# Minibinder design against endoribonuclease YbeY

The target is endoribonuclease YbeY from Bdellovibrionota.

Target sequence: MQSYHKNYLVLLQKQLLVMDQWIKKKINSPDMTMDISITLCGERKIRSLNTKYRQKKQITDVLSFPLEENPMTLLKKKALPFPILCLGDIFICKEVARKQAKAFKLSVAEEMIYLGVHGLLHLLGYDHEKNAHQAAVMFKEEEVITNKIF

Starting binder: MPKPETSEEFYEAFRRAYEKALARGDRELAEFFRVMMEAAKRTDGKRIERLAERFAPPPIEELL

Modelled complex:
Amino acid sequence: MQSYHKNYLVLLQKQLLVMDQWIKKKINSPDMTMDISITLCGERKIRSLNTKYRQKKQITDVLSFPLEENPMTLLKKKALPFPILCLGDIFICKEVARKQAKAFKLSVAEEMIYLGVHGLLHLLGYDHEKNAHQAAVMFKEEEVITNKIF
Amino acid sequence: MPKPETSEEFYEAFRRAYEKALARGDRELAEFFRVMMEAAKRTDGKRIERLAERFAPPPIEELL
């Protein structure tokens, strides 16, 4: 528990910076302020969230709760010179992340970075399960973002 | 076929999947594998394996 939490906190700062820069480039608005929450939680908490809000009783690796229905539409308006946009909340299950990191031969901190980036794209409305085109789009963006963090 | 581990092995696996998707006439799936081939040129095999795991829905999974 000790070393991987500390390693993730170090990477989390870079993750948030890279994600913010990526969003600003996508919307061509360098002055906008983005507010995103990433919370590490346990299996009990993430199952409770999944049940309450997604009507699923399964433990999962990451859940995203957007505050905006159409965040990319709002971001593209460019009507406000200095807007603040609260994107929403990302919850990462520590125990699932640990198991997945072992399976992929990654550090737990690296796996949490992947889950956080995946969660961000879901907050923005990306959906890799819709069709192959959406999967290609989302894969490319995750690869671009994670390569800038690692 | 052994599981890919290096970026070069992933590139080859994605290239074969791309050709299979083209042979099926599935242009969207072929484009997906073309994007993955390009990613394999600039991203190491460990990262490609992790990224690809999230994007293997049934039609993509059948070709890998």

All structures and outcomes here are computed predictions of the binding interface, not measurements.

## The surface around target Tyr114 and Phe139

Round 1 tries M36L/L51P, and predicted affinity falls. In the starting binder, Met36 of helix 2 rests on target Phe139, while Leu51 of helix 3 lies against target Tyr114, Phe139, Glu142 and Glu143. The variant cannot be placed reliably. Proline lacks a backbone NH and may disrupt helix 3, though M36L could also contribute.

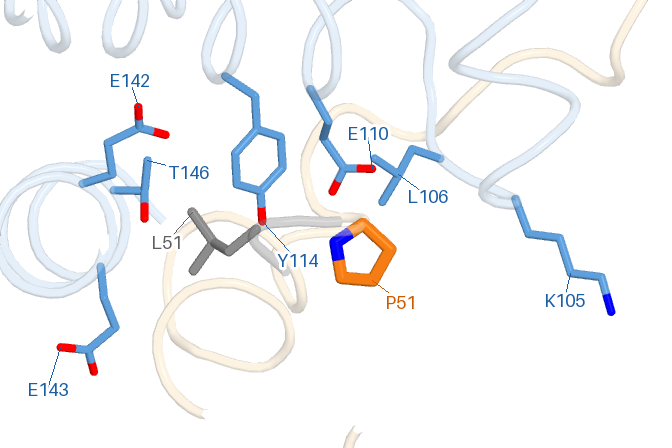
L51P laid onto the earlier design's pose near target Tyr114, Glu142 and Glu143, with the old side chain gray, the new one orange and target residues blue. Only one of the repeated predictions is pictured each time, with dashes for its possible hydrogen bonds; the text goes by what most predictions agree on, which may be fewer bonds.

With A39L/L51R, round 2 ranks lower. Binder Ala39 sits against target Phe139 and Glu143, where leucine may be too bulky. Arginine at 51 could in principle pair with the target's glutamates, but must also fit beside its aromatic rings. The binding mode is uncertain, so neither idea can be checked.

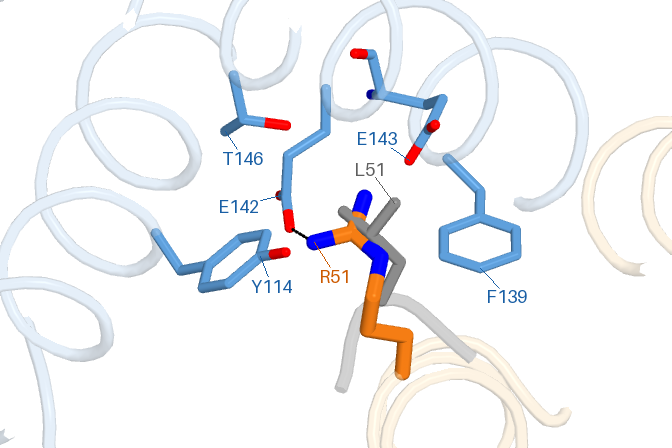
L51R beside target Tyr114, Phe139, Glu142 and Glu143.

Round 3 brings V35Q/R50Y/E53F and a lower predicted affinity. Binder Val35 contacts target Ala136 and Lys140, and binder Glu53 meets target Phe104. Binder Arg50 lies along target Phe104, Leu106 and Tyr114 and forms a salt bridge with Glu111. Tyrosine cannot supply that charge, a plausible cost, but no dependable pose emerges. The starting sequence remains the working design.

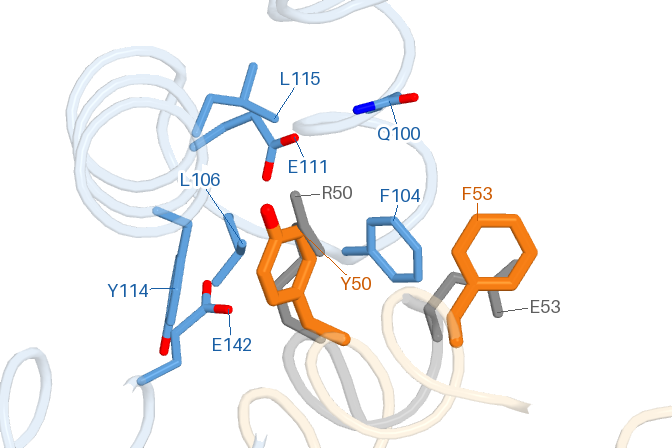
R50Y/E53F near target Phe104, Leu106, Glu111 and Tyr114.

## The rim and the area near target Phe104

In round 4, E28G/E53R ranks higher and becomes the working design. Binder Glu28 only grazes target Asn131, Ala132 and His133, and glycine keeps just a faint touch on Ala132. Arg53 leans on target Phe104 as the glutamate did, and binder Lys46 gains a hydrogen bond to the backbone of target Lys105. Both replacements remove a negative charge, which may suit a target surface rich in glutamate, but their effects cannot be separated.

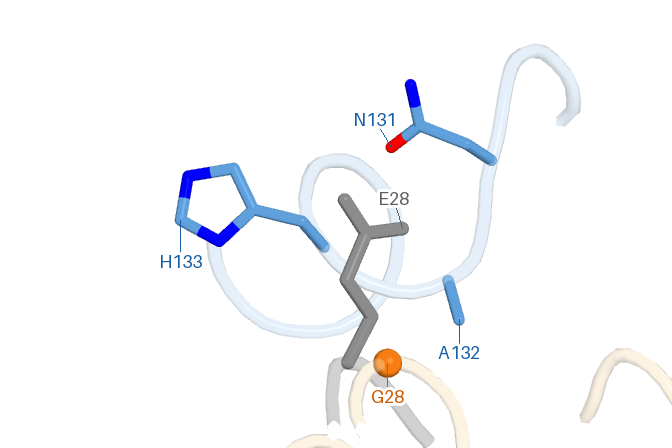
E28G next to target Asn131, Ala132 and His133.

Round 5 tests R50K/A52K, and predicted affinity falls steeply. Lysine keeps the charge at binder position 50 but lacks arginine's flat guanidinium group, which may be needed to bridge to target Glu111 among aromatic rings. The other lysine replaces a small alanine that just reaches target Phe139. With no trustworthy pose, either could be responsible.

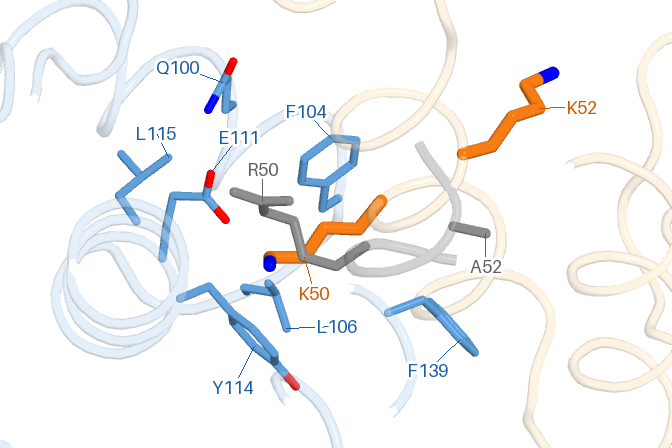
R50K/A52K with target Phe104, Glu111, Tyr114 and Phe139.

K41E/T43S, in round 6, leaves the ranking about level and is not kept. Binder position 41 has no lasting target contact with either side chain. The hydrogen bonds from binder Thr43 to target Glu143 and Asn147 fade to light contact with serine, while binder Val35 picks up target Phe139. Those hydrogen bonds appear dispensable.

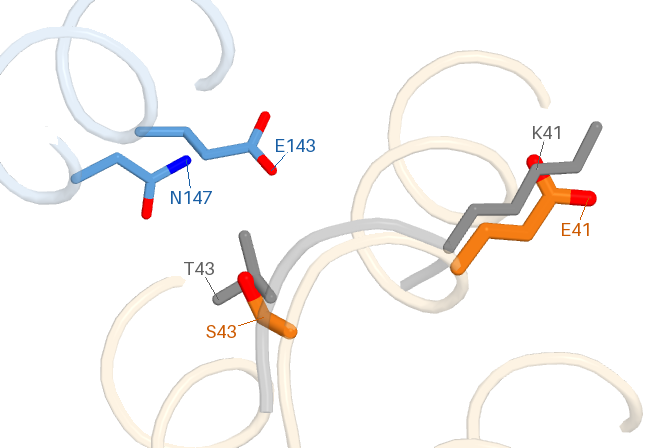
T43S/K41E, with target Glu143 and Asn147.

## Helix 3 and target Glu142

Round 7 combines K46R/L51Q/R53L, and predicted affinity is much higher, making this the working design. Binder Gln51 stays against target Tyr114 and Phe139, as leucine did, and adds a hydrogen bond to Glu142. An amide plausibly suits this border between rings and acid. Binder Arg46 keeps the backbone hydrogen bond to target Lys105 and now rests on that residue instead of Leu106. Leu53 offers target Phe104 a nonpolar partner.

Contacts change elsewhere too. Binder Leu29 meets target Ala132, and binder Glu31 hydrogen-bonds to target His133 and lies against Ala136. Binder Val35 leaves Ala136, and Thr43 loses its hydrogen bonds. The gain belongs to the three replacements together.

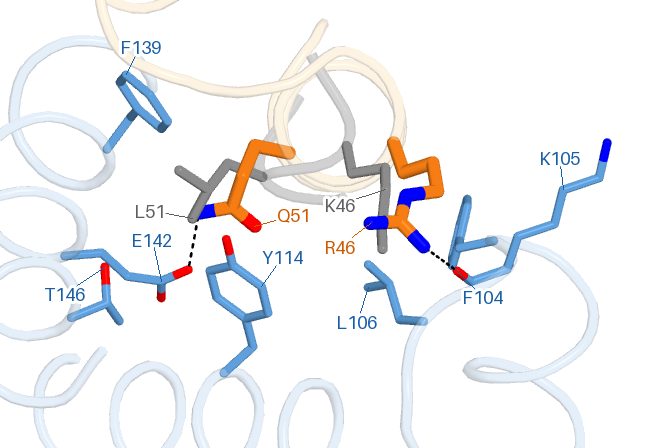
L51Q/K46R among target Lys105, Leu106, Tyr114, Phe139 and Glu142.

The G28E/Q51F variant of round 8 ranks far worse. Binder Phe51 touches target Tyr114, Phe139 and Glu142 but cannot hydrogen-bond to the acid, which gains a salt bridge from binder Arg50. The restored Glu28 settles against target His133, while binder Glu31 loses its hold on His133 and Ala136. The lost hydrogen bonds may explain the drop, with either replacement contributing.

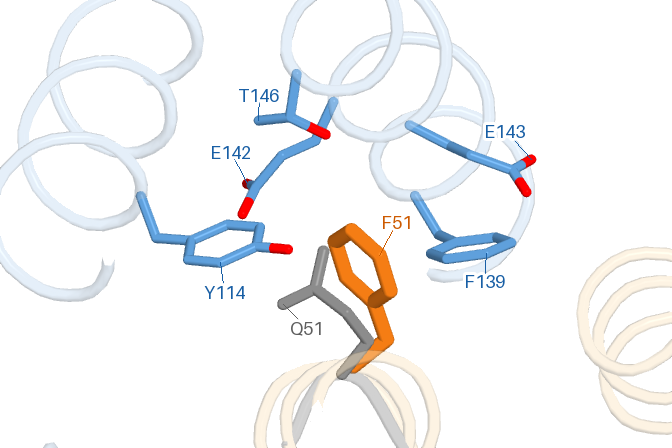
Q51F against target Tyr114, Phe139 and Glu142.

## Helix 2 and the loop after it

Predicted affinity is essentially unchanged in round 9, with S7A/V35A/E49K. Binder Ala35 still reaches target Phe139 and Lys140, suggesting that valine's extra bulk is unnecessary. Binder positions 7 and 49 stay clear of the target before and after. The working design stands.

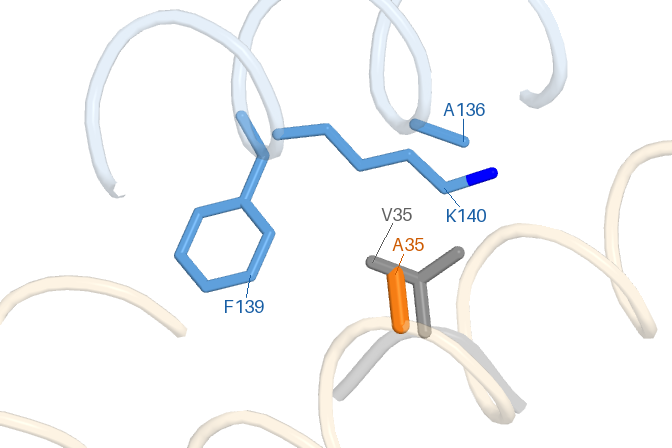
V35A near target Ala136, Phe139 and Lys140.

Round 10, T43G/D44T, ranks much lower. Binder Thr43 only brushes target Glu143, glycine loses even that, and position 44 has no stable contact in either form. The contacts do not explain so large a drop. Glycine may loosen the loop that positions the binder's two contacting helices.

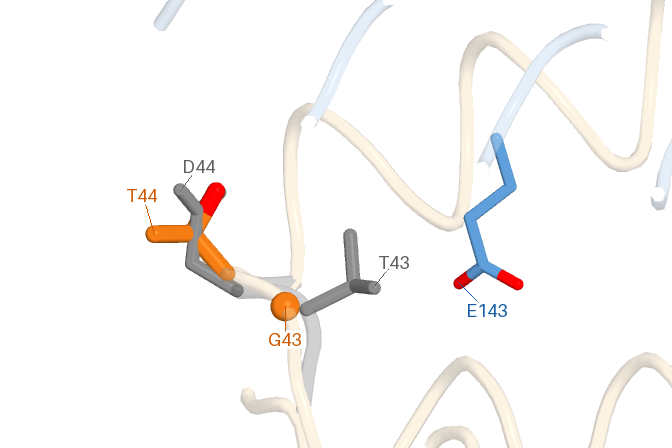
T43G/D44T, with target Glu143.

## The histidine patch and the binder's periphery

For T43R/R54L/F55Q in round 11, predicted affinity is far lower. Besides swapping the loop threonine, this removes two well-connected binder side chains. Arg54 forms a salt bridge with target Asp61 and a hydrogen bond with His118. Phe55 nestles among target His118, His128, Met138, Phe139 and Glu142. Leucine cannot make those polar bonds and glutamine offers no ring, which may be why the variant has no well-defined placement.

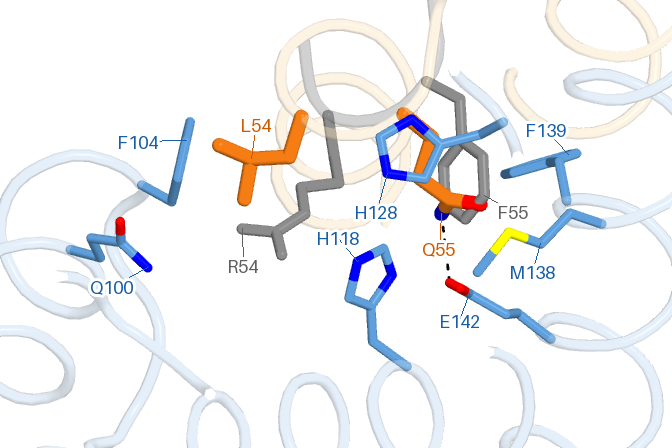
F55Q/R54L with target His118, His128, Met138, Phe139 and Glu142.

Round 12 pairs S7A/T43G and ranks worse. Binder position 7 remains away from the target, and glycine again gives up the slight contact with target Glu143. Since S7A was part of a neutral variant in round 9, suspicion falls on Gly43, perhaps through loop flexibility.

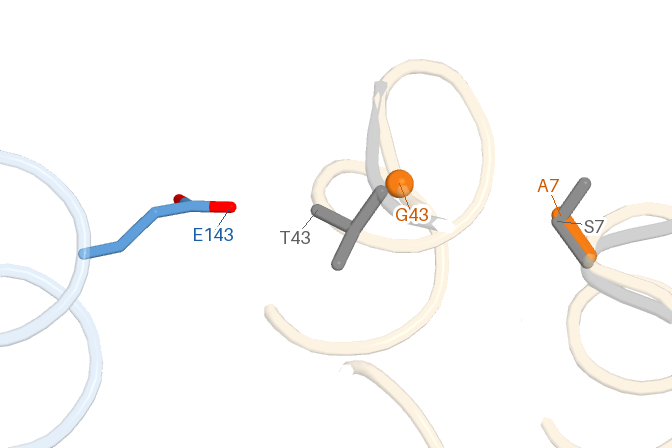
T43G/S7A, with target Glu143.

Predicted affinity falls sharply with A39L/R47Q/I60W in round 13. Binder Arg47 lies against target Tyr114 and Phe150 and pairs with Glu110, a salt bridge that neutral glutamine cannot make. Leucine at binder position 39 may again crowd target Phe139, while binder Ile60 has no regular contact to lose. The variant's pose is too uncertain to tell these effects apart.

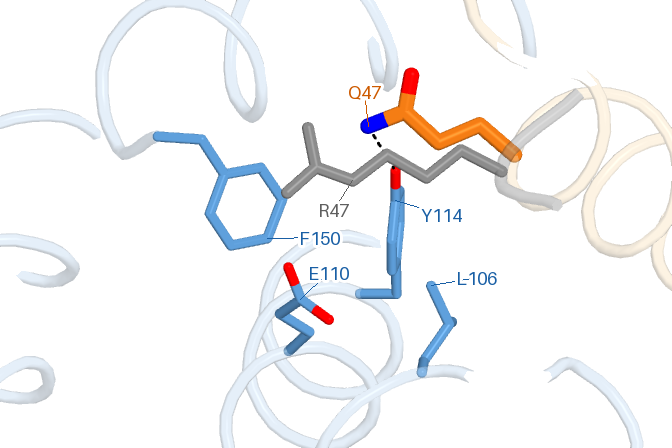
R47Q near target Glu110, Tyr114 and Phe150.

In round 14, S7A/K41E ranks far lower. Neither binder position holds a target contact before or after, yet the pose shifts. Each replacement has appeared in a neutral variant, K41E on an earlier working design, and the contacts leave this result unexplained.

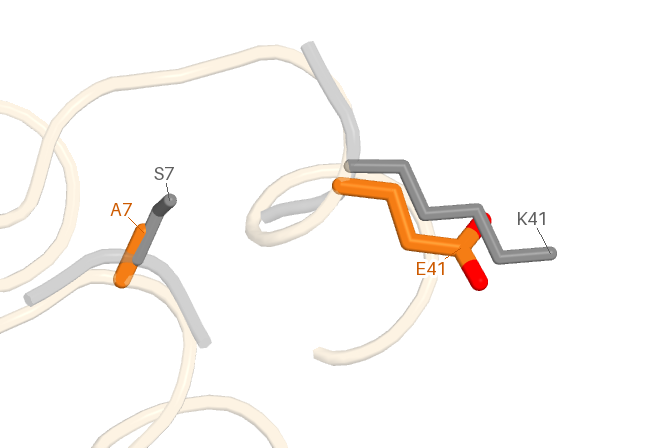
S7A/K41E, with no target residue close enough to be drawn.

Round 15 introduces V35E/R54Y/F55I, and predicted affinity is much lower. Tyrosine at binder position 54 cannot form the salt bridge with target Asp61, and isoleucine may fill the site of binder Phe55 poorly. Glu35 puts a charge where valine meets target Phe139 and Lys140. These reasons are tentative, since the prediction does not settle on a binding mode.

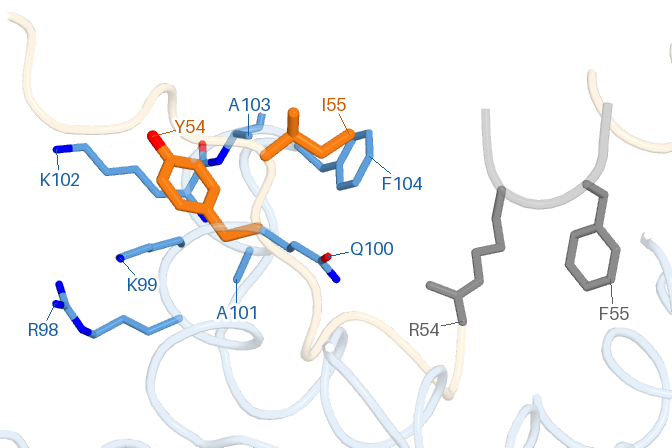
R54Y/F55I laid onto the earlier design's pose, with target residues Arg98 to Phe104.

L29I/E31R/F55S ranks far worse in round 16. Binder Leu29, which contacts target Ala132, becomes β-branched, and the binder Glu31 that bonds to target His133 has its charge reversed. Serine is much smaller than Phe55 and probably leaves the site by target Met138 and Phe139 unfilled. Again, no reliable complex is predicted.

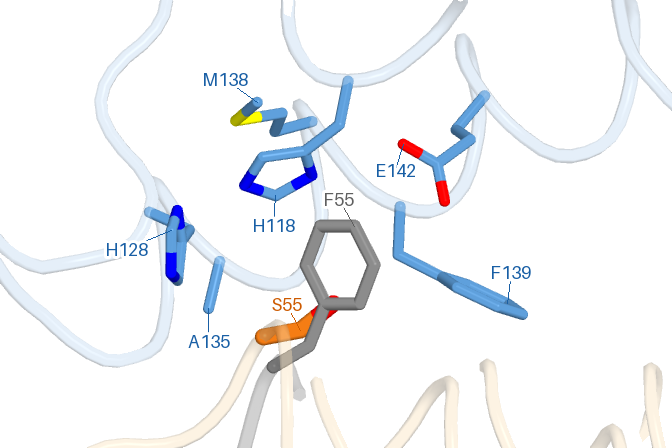
F55S laid onto the earlier design's pose, among target His118, His128, Met138 and Phe139.

## The resulting interface

The best design comes from round 7 and carries E28G/K46R/L51Q/E53L relative to the start. It ranks far higher than the starting binder, and its interface is predicted with confidence.

Final binder: MPKPETSEEFYEAFRRAYEKALARGDRGLAEFFRVMMEAAKRTDGRRIERQALRFAPPPIEELL

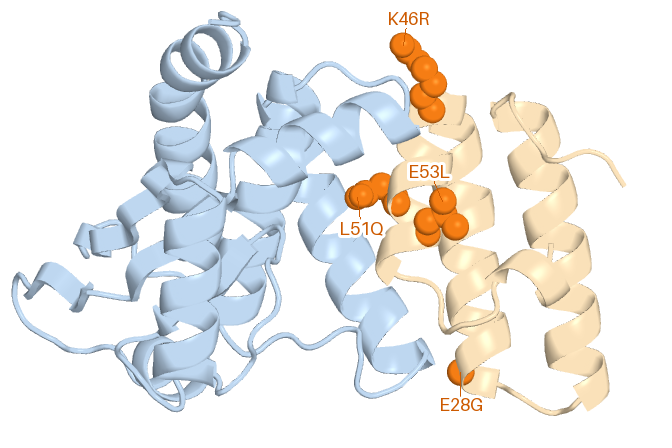
The whole final complex, with the target pale blue, the binder pale orange and side chains that differ from the start as orange spheres.

## What the target wants from a binder

The predictions favor a helix 3 that meets the target's acids with arginines: binder Arg47 to Glu110, Arg50 to Glu111 and Arg54 to Asp61, each also lying against a ring. They favor phenylalanine at 55 for the site between target His118, His128, Met138 and Phe139. Every variant that changes one of these four ranks lower, though always with other replacements present. The best combination also has glutamine at 51, bonding to target Glu142 beside Tyr114 and Phe139, leucine at 53 against target Phe104, and arginine at 46 reaching the target's Lys105 backbone.

On helix 2, the favored design covers the target's Ala132 to Lys140 stretch with nonpolar Leu29, Phe32, Met36, Ala39 and a small residue at 35, either valine or alanine. It has glycine at 28, with Glu31 bonding to target His133 and Arg42 pairing with target Glu143.

Judged from these combined replacements, the predictions argue against proline, arginine or phenylalanine at binder position 51, leucine at 39 and glycine at 43. They also suggest rechecking changes away from the interface, which can shift the modelled pose when combined.